Nanobody mutations against a Cro/C1-type HTH protein

The target is a Cro/C1-type HTH DNA-binding domain-containing protein from Clostridia.

Target sequence: MENKMSETIKLVMVKRDMNGKDIADALGCSTQAVYANFKKNAWNETQLRKIAEKLNCELEIGFKLKDTDERF

Starting nanobody binder, numbered sequentially along its chain: QVQLVESGGGLVQAGGSLRLSCAASGFSLSDFDTAWFRRAPGKEREFVAAIFWKDGTLFYTDSVKGRFTISRDHAKNTVSLQMNSLRPEDTAVYYCAAFTYRFLSSNDKTYWGQGTRVTVSA

Computed backbone of the complex, before any changes:
Amino acid sequence: MENKMSETIKLVMVKRDMNGKDIADALGCSTQAVYANFKKNAWNETQLRKIAEKLNCELEIGFKLKDTDERF
Amino acid sequence: QVQLVESGGGLVQAGGSLRLSCAASGFSLSDFDTAWFRRAPGKEREFVAAIFWKDGTLFYTDSVKGRFTISRDHAKNTVSLQMNSLRPEDTAVYYCAAFTYRFLSSNDKTYWGQGTRVTVSA
Repeated sequence: MENKMSETIKLVMVKRDMNGKDIADALGCSTQAVYANFKKNAWNETQLRKIAEKLNCELEIGFKLKDTDERF
Repeated sequence: QVQLVESGGGLVQAGGSLRLSCAASGFSLSDFDTAWFRRAPGKEREFVAAIFWKDGTLFYTDSVKGRFTISRDHAKNTVSLQMNSLRPEDTAVYYCAAFTYRFLSSNDKTYWGQGTRVTVSA
């Protein structure tokens, strides 16, 4: 039900024909560290910005207030 | 030999239905995430639908939501795409993909099928 960032990243990687080494290169870490992040679904915003640049996509992060629909 | 083979494509009139199937041989889909992509003439492959291995999470591109259903049959080692209310813009070669993030080596690999052609006439 909740969209996980790891699943979204994998789909874009499939679209771009990229693998875990490409992500590791973008983040400056080992492929094992990348796989740990996938497993934990644990990505910080700095990592997401680097991944988005590597995958040639825009990163969209924000908040929508449930009571007023205001977006930030 | 590791292989994905799509089937079920064909010619159908708008509003009709088709069911695509993708059979894996040489490996089990149980450990893989799976997706359908499509390529219309003169265009790049685009995402259609995915089902993720671990918890069965489903993703659909907006243009197919409510019309297409992705599913897996573990006993048959297949992933399927039920396509209803087909439109001419759904005309494409449809590809099955299997992928995983669990490789401990430096090489992740996406397995692709050869594709099955779907033509939707007005």

All structures and binding effects described here are computed predictions rather than measurements.

1. Binder Y101, in CDR3, rests against target K10, F38 and K39. If Y101→F were made, would you expect a stronger or weaker binder? Stronger, by prediction, and this variant becomes the current lead. F101 keeps target K10 and trades the other contacts for M13, V14 and N19. Without its hydroxyl, the ring probably settles more easily against the nonpolar side of the target helix.

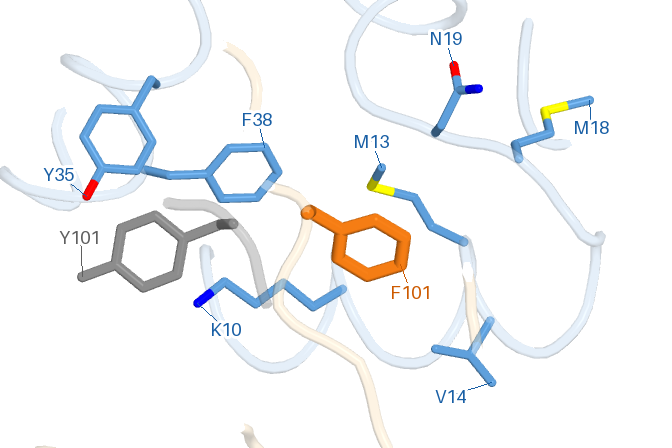
Y101→F near target K10, M13, V14 and N19, with the old side chain gray, the new one orange and target residues blue. The close-ups each come from a single predicted structure, whose polar contacts are dashed; only those that persist from model to model count as bonds in the text.

2. Binder A50, in CDR2, touches target L11. How would A50→L change predicted engagement with the target? It weakens engagement greatly, and the mutation is dropped. No reliable bound arrangement emerges, so the new contacts are unknown. The space beside target L11 may fit a methyl group but not a leucine.

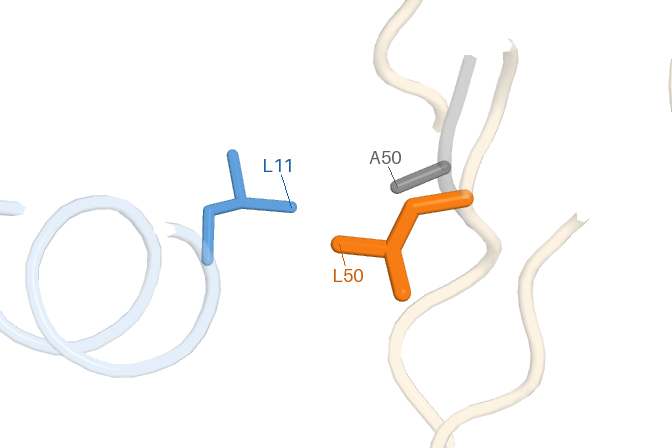
A50→L beside target L11.

3. Binder T57, in CDR2, lies against target K4 and E7. Compared with the current lead, does the T57→R variant have improved predicted binding? No, it is on a par, so threonine stays. Arginine keeps both contacts and adds a salt bridge to target E7 and a hydrogen bond to the E2 backbone. The cost of ordering and desolvating a long, charged side chain may offset these additions.

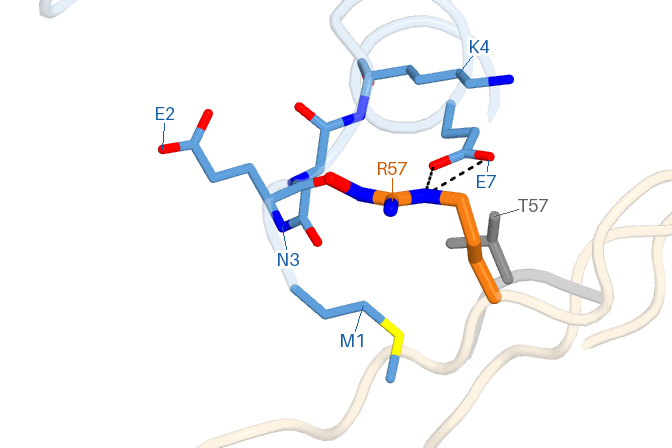
T57→R with target E2, N3, K4 and E7.

4. Binder R102, in CDR3, has no lasting contact with the target. Is the R102→S variant predicted to be better, worse or tied? Better, and it becomes the current lead. Serine only grazes target Y35. Binder D108 gains contact with target N19, while binder D33 loses its salt bridge to target K10 and binder L104 leaves target Q32. These contacts do not clearly explain the gain, though removing a positive charge near a lysine-rich surface may help.

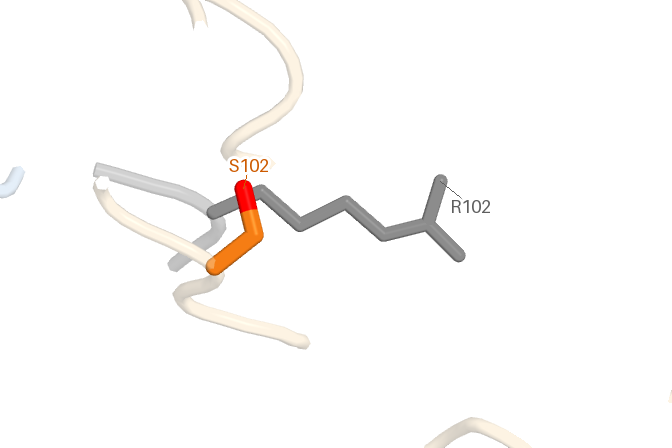
R102→S, with no target residue close enough to be drawn.

5. Binder F99, in CDR3, covers target L11 and V14. Suppose F99→Q were present: would you expect a poorer binder? Yes, a far poorer one is predicted, and F99 stays. The variant cannot be placed on the target with confidence. A polar amide is probably a weak substitute for a broad ring over this hydrophobic patch.

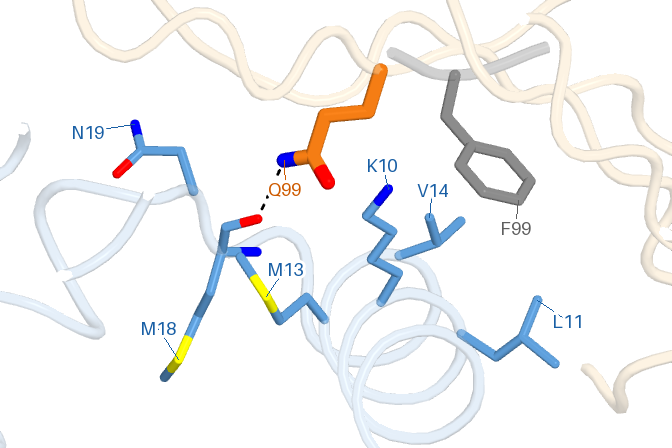
F99→Q near target K10, L11, M13 and V14.

6. Binder A35, in CDR1, makes no steady contact, while F101 touches target K10, M13 and V14, and binder S102 grazes target Y35. Do A35→M, F101→D and S102→I together send predicted binding up, down or leave it flat? Sharply down, so none is kept. M35 reaches target L11 and V14, D101 forms a salt bridge with target K10, and I102 still only brushes target Y35. Binder A50 loses target L11. Losing the ring or crowding the patch could outweigh the new charge pair, but the effects cannot be separated.

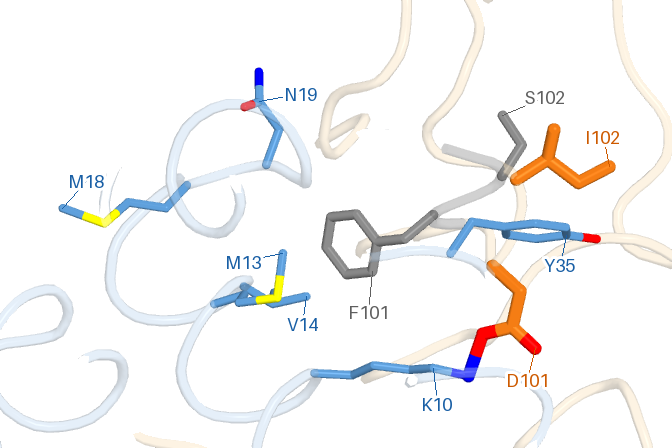
F101→D and S102→I near target K10, M13, V14 and Y35.

7. Binder T110, in CDR3, just reaches target V14. If T110→M were made, would you call the modelled binder stronger or weaker? Weaker, and threonine remains. Methionine lies against target V14 and D17, and CDR2 gains polar links to target K4 and E7. However, binder F99 loses target L11, and binder T57 and F59 lose target K4. The larger side chain may gain its contacts by disturbing existing ones.

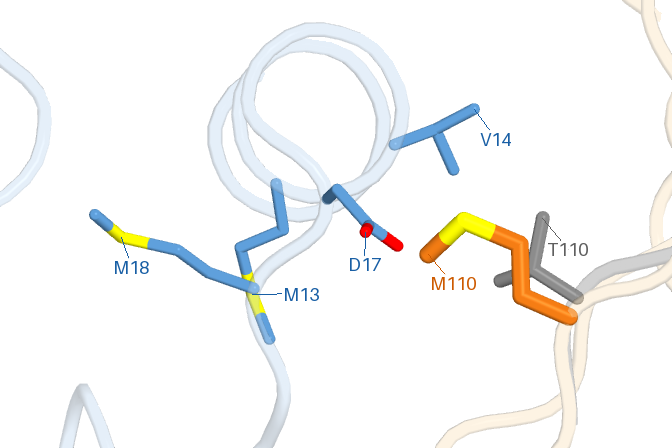
T110→M beside target M13, V14, D17 and M18.

8. Binder F52, in CDR2, sits against target E7, K10 and L11. How would F52→H change computed engagement? It weakens engagement severely, and the current lead stands. No dependable complex is predicted. The smaller, more polar histidine probably matches target L11 and the hydrocarbon stems of E7 and K10 less well.

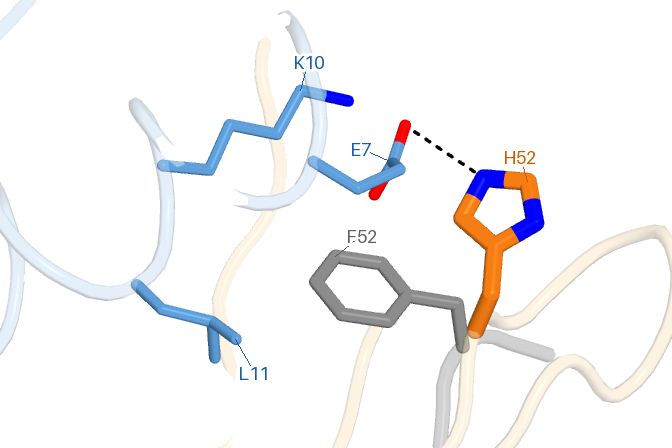
F52→H with target E7, K10 and L11.

9. Binder D55, in CDR2, sits near the like charge of target E7, and binder F99 covers target L11 and V14. In CDR3, F103 touches target M13, G20, V34, Y35 and F38. Does combining D55→N, F99→L and F103→M improve on the current lead? No, predicted binding declines steeply, and all three are discarded. N55 grazes target K4, L99 touches target K10 and V14 but misses L11, and M103 retains only target Y35. Binder F101 also loses target V14. Thinner hydrophobic coverage is a plausible cause, though no single mutation can be blamed.

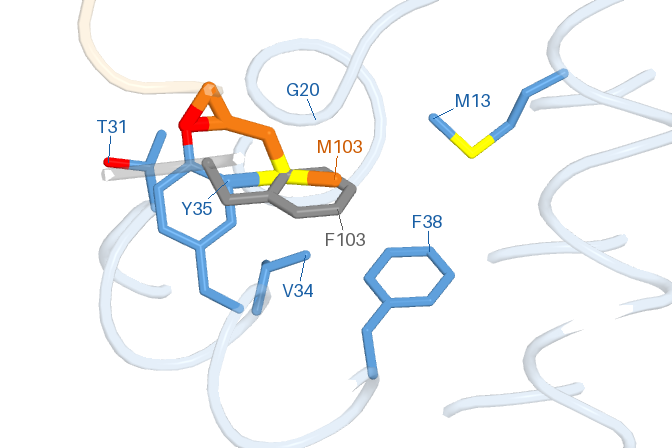
F103→M near target M13, G20, V34, Y35 and F38.

10. Binder A35 has no stable partner, F52 meets target E7, K10 and L11, and binder F101 meets target K10, M13 and V14. Would you tag the variant with A35→S, F52→Y and F101→R as better, worse or tied? Far worse in the prediction, so it is set aside. Its position on the target is too uncertain to read contacts. All three mutations add polarity, which may suit the nonpolar patch badly, and arginine could repel target K10.

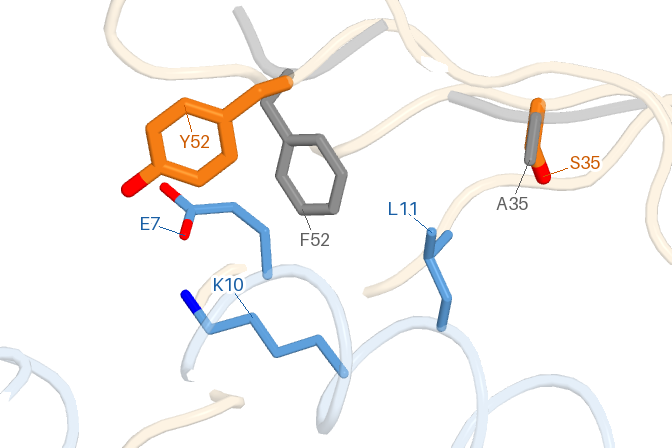
F52→Y and A35→S near target E7, K10 and L11, with the variant laid onto the earlier design's pose.

11. Binder F101 contacts target K10, M13 and V14, and binder S102 brushes target Y35. In CDR3, D108 touches target N19 and hydrogen-bonds to the G20 backbone. Suppose F101→L, S102→Y and D108→T were present: would the binder be poorer? Yes, it is predicted to be poorer and is not kept. The binder shifts, with L101 against target K10, Y35 and F38, Y102 skimming target Y35 and K39, and T108 making no steady contact. The lost hydrogen bond and the departure from target M13 and V14 may both contribute.

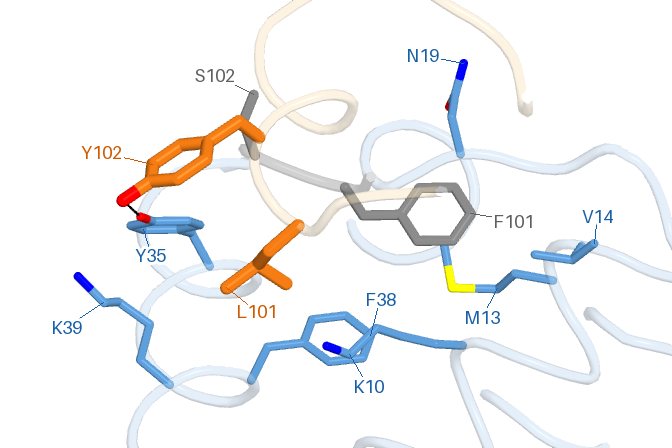
F101→L and S102→Y near target K10, Y35, F38 and K39.

12. Binder F52 rests on target E7, K10 and L11, binder S102 grazes target Y35, and L104 in CDR3 has no lasting contact. With F52→H, S102→M and L104→F, is predicted binding up, down or flat? Far down, leaving the current lead unchanged. No trustworthy placement is found. F52→H alone was similarly damaging, so it could account for the result, which says little about the other mutations.

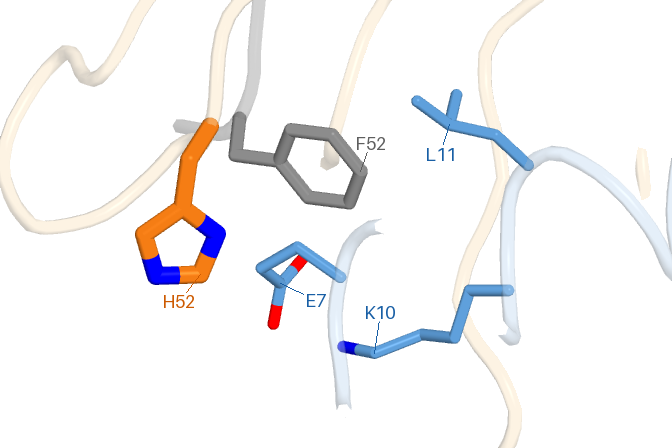
F52→H beside target E7, K10 and L11.

13. Binder D55 lies near target E7, binder T57 touches target K4, and binder F103 spans target M13, G20, V34, Y35 and F38. If D55→G, T57→R and F103→A were made, would you expect a stronger or weaker binder? Weaker, as computed, and the variant is dropped. G55 has no steady contact, and A103 keeps only target Y35. R57 forms a salt bridge with target E7 but approaches the positive K4, and binder F99 loses target L11. Repulsion, lost packing or a loop loosened by glycine could each play a part.

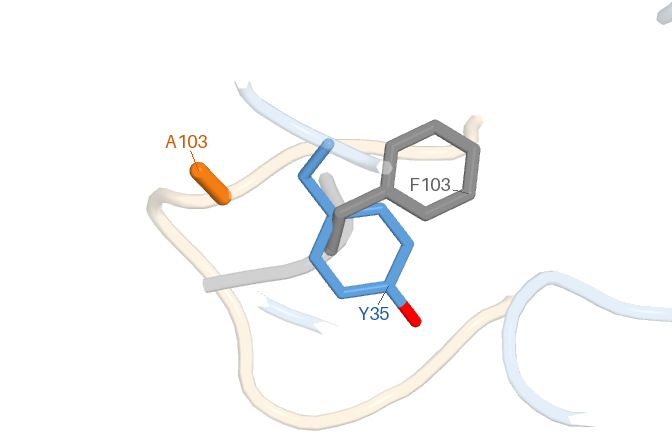
F103→A beside target Y35, with the old binder laid onto the new pose.

14. Binder F99 covers target L11 and V14, binder F103 contacts target M13, G20, V34, Y35 and F38, and binder T110 skims target V14. How would F99→I, F103→L and T110→I change modelled engagement? They weaken it greatly, and none is retained. The bound structure is too uncertain to interpret. Every variant replacing F99 has fared far worse, which suggests that its ring matters, although this combination does not isolate it.

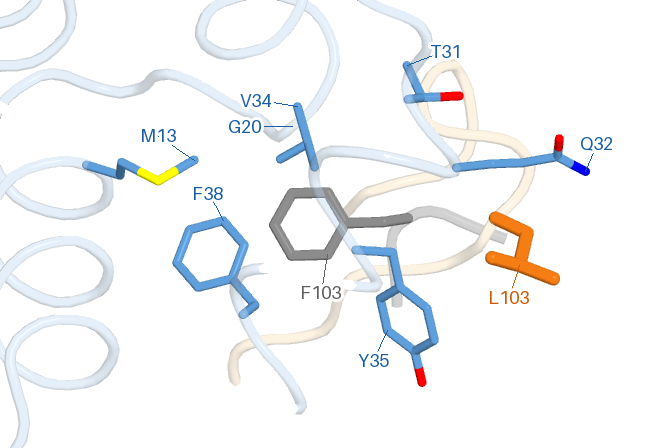
F103→L among target M13, G20, V34, Y35 and F38.

15. Binder W53, in CDR2, and L104 lack steady contacts, whereas F103 touches target M13, G20, V34, Y35 and F38. Does the variant with W53→A, F103→A and L104→E bind better than the current lead? Yes, predicted binding improves, and all three are carried forward. A103 touches only target Y35, and neither A53 nor E104 has a stable partner. Binder D108 now rests against target Y35 and hydrogen-bonds to it. That bond also appeared with F103→A in variant 13, so the contacts do not fully explain the gain. Added negative charge may suit the target's lysines, and the F103 ring appears dispensable in this setting.

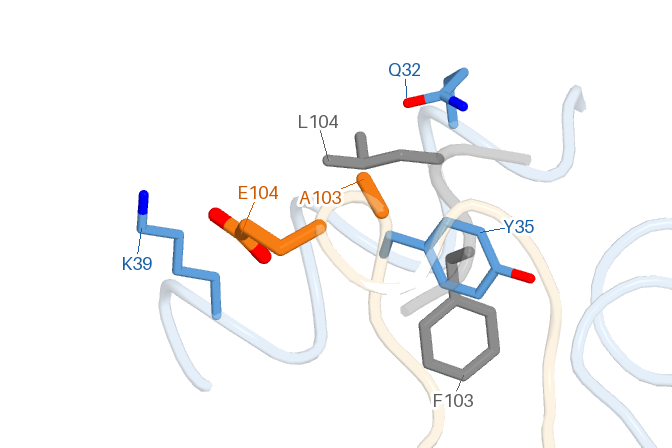
F103→A and L104→E near target Q32, Y35 and K39, with the old binder laid onto the new pose.

16. Binder T57 touches target K4, while T100 and N107 in CDR3 make no lasting contact. Is the variant with T57→R, T100→S and N107→G predicted to be better, worse or tied? Better, and it becomes the current lead. R57 lies along target E2, K4 and E7, forms salt bridges with both glutamates and hydrogen-bonds to the N3 backbone. S100 and G107 still lack steady partners, but binder D33 regains its salt bridge to target K10, and binder F101 reaches target F38. Since T57→R alone tied on an earlier lead, the gain may depend on the accompanying or intervening mutations.

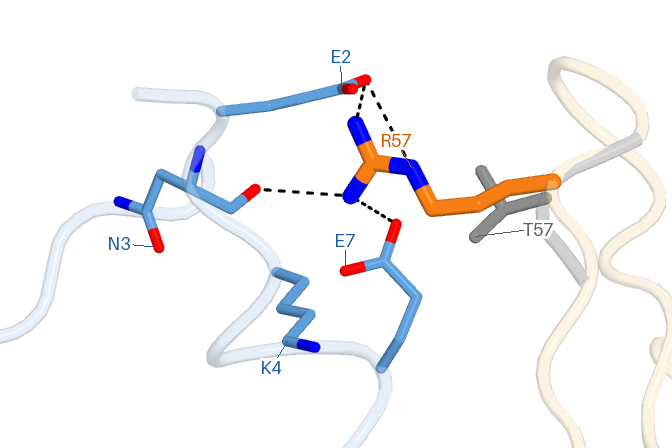
T57→R alongside target E2, N3, K4 and E7.

The best design overall is variant 16, predicted to bind far better than the start. It carries W53→A, T57→R, T100→S, Y101→F, R102→S, F103→A, L104→E and N107→G.

Final sequence: QVQLVESGGGLVQAGGSLRLSCAASGFSLSDFDTAWFRRAPGKEREFVAAIFAKDGRLFYTDSVKGRFTISRDHAKNTVSLQMNSLRPEDTAVYYCAAFSFSAESSGDKTYWGQGTRVTVSA

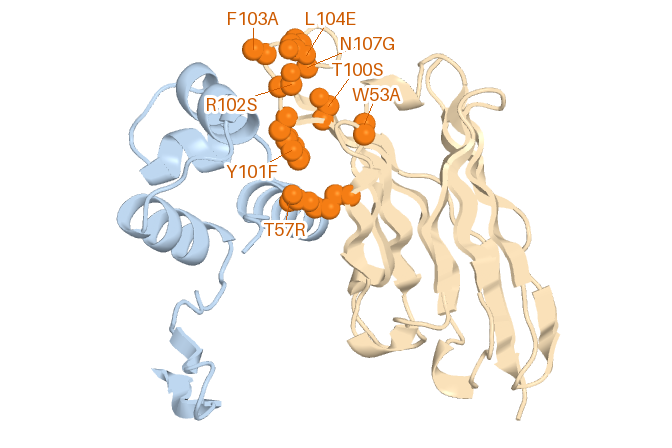
The whole final complex, with the target pale blue, the binder pale orange and side chains that differ from the start as orange spheres.

The predictions favor a binder that covers the target helix around K10, L11, M13 and V14 with nonpolar rings. That means phenylalanine at binder positions 52, 99 and 101, with a small alanine at 50. Framework residues F37, F47 and W112, along with F59 in CDR2, complete this cover, though none was varied.

Around that core, the favored design matches charges and hydrogen bonds. Binder D33 pairs with target K10, binder R57 with target E2 and E7, and binder E104, in the final complex, with target K39. Binder D108 hydrogen-bonds to target Y35 and the G20 backbone. No variant shows any of these links to be an improvement on its own.

The predictions disfavor leucine at binder position 50, methionine at 110, and polar replacements at 52 or 99. Combinations that put a charge or leucine at 101 also fare worse. Small side chains are compatible with the best predicted binding at 102 and 103, so preserving the aromatic core appears to matter more than adding contacts around it.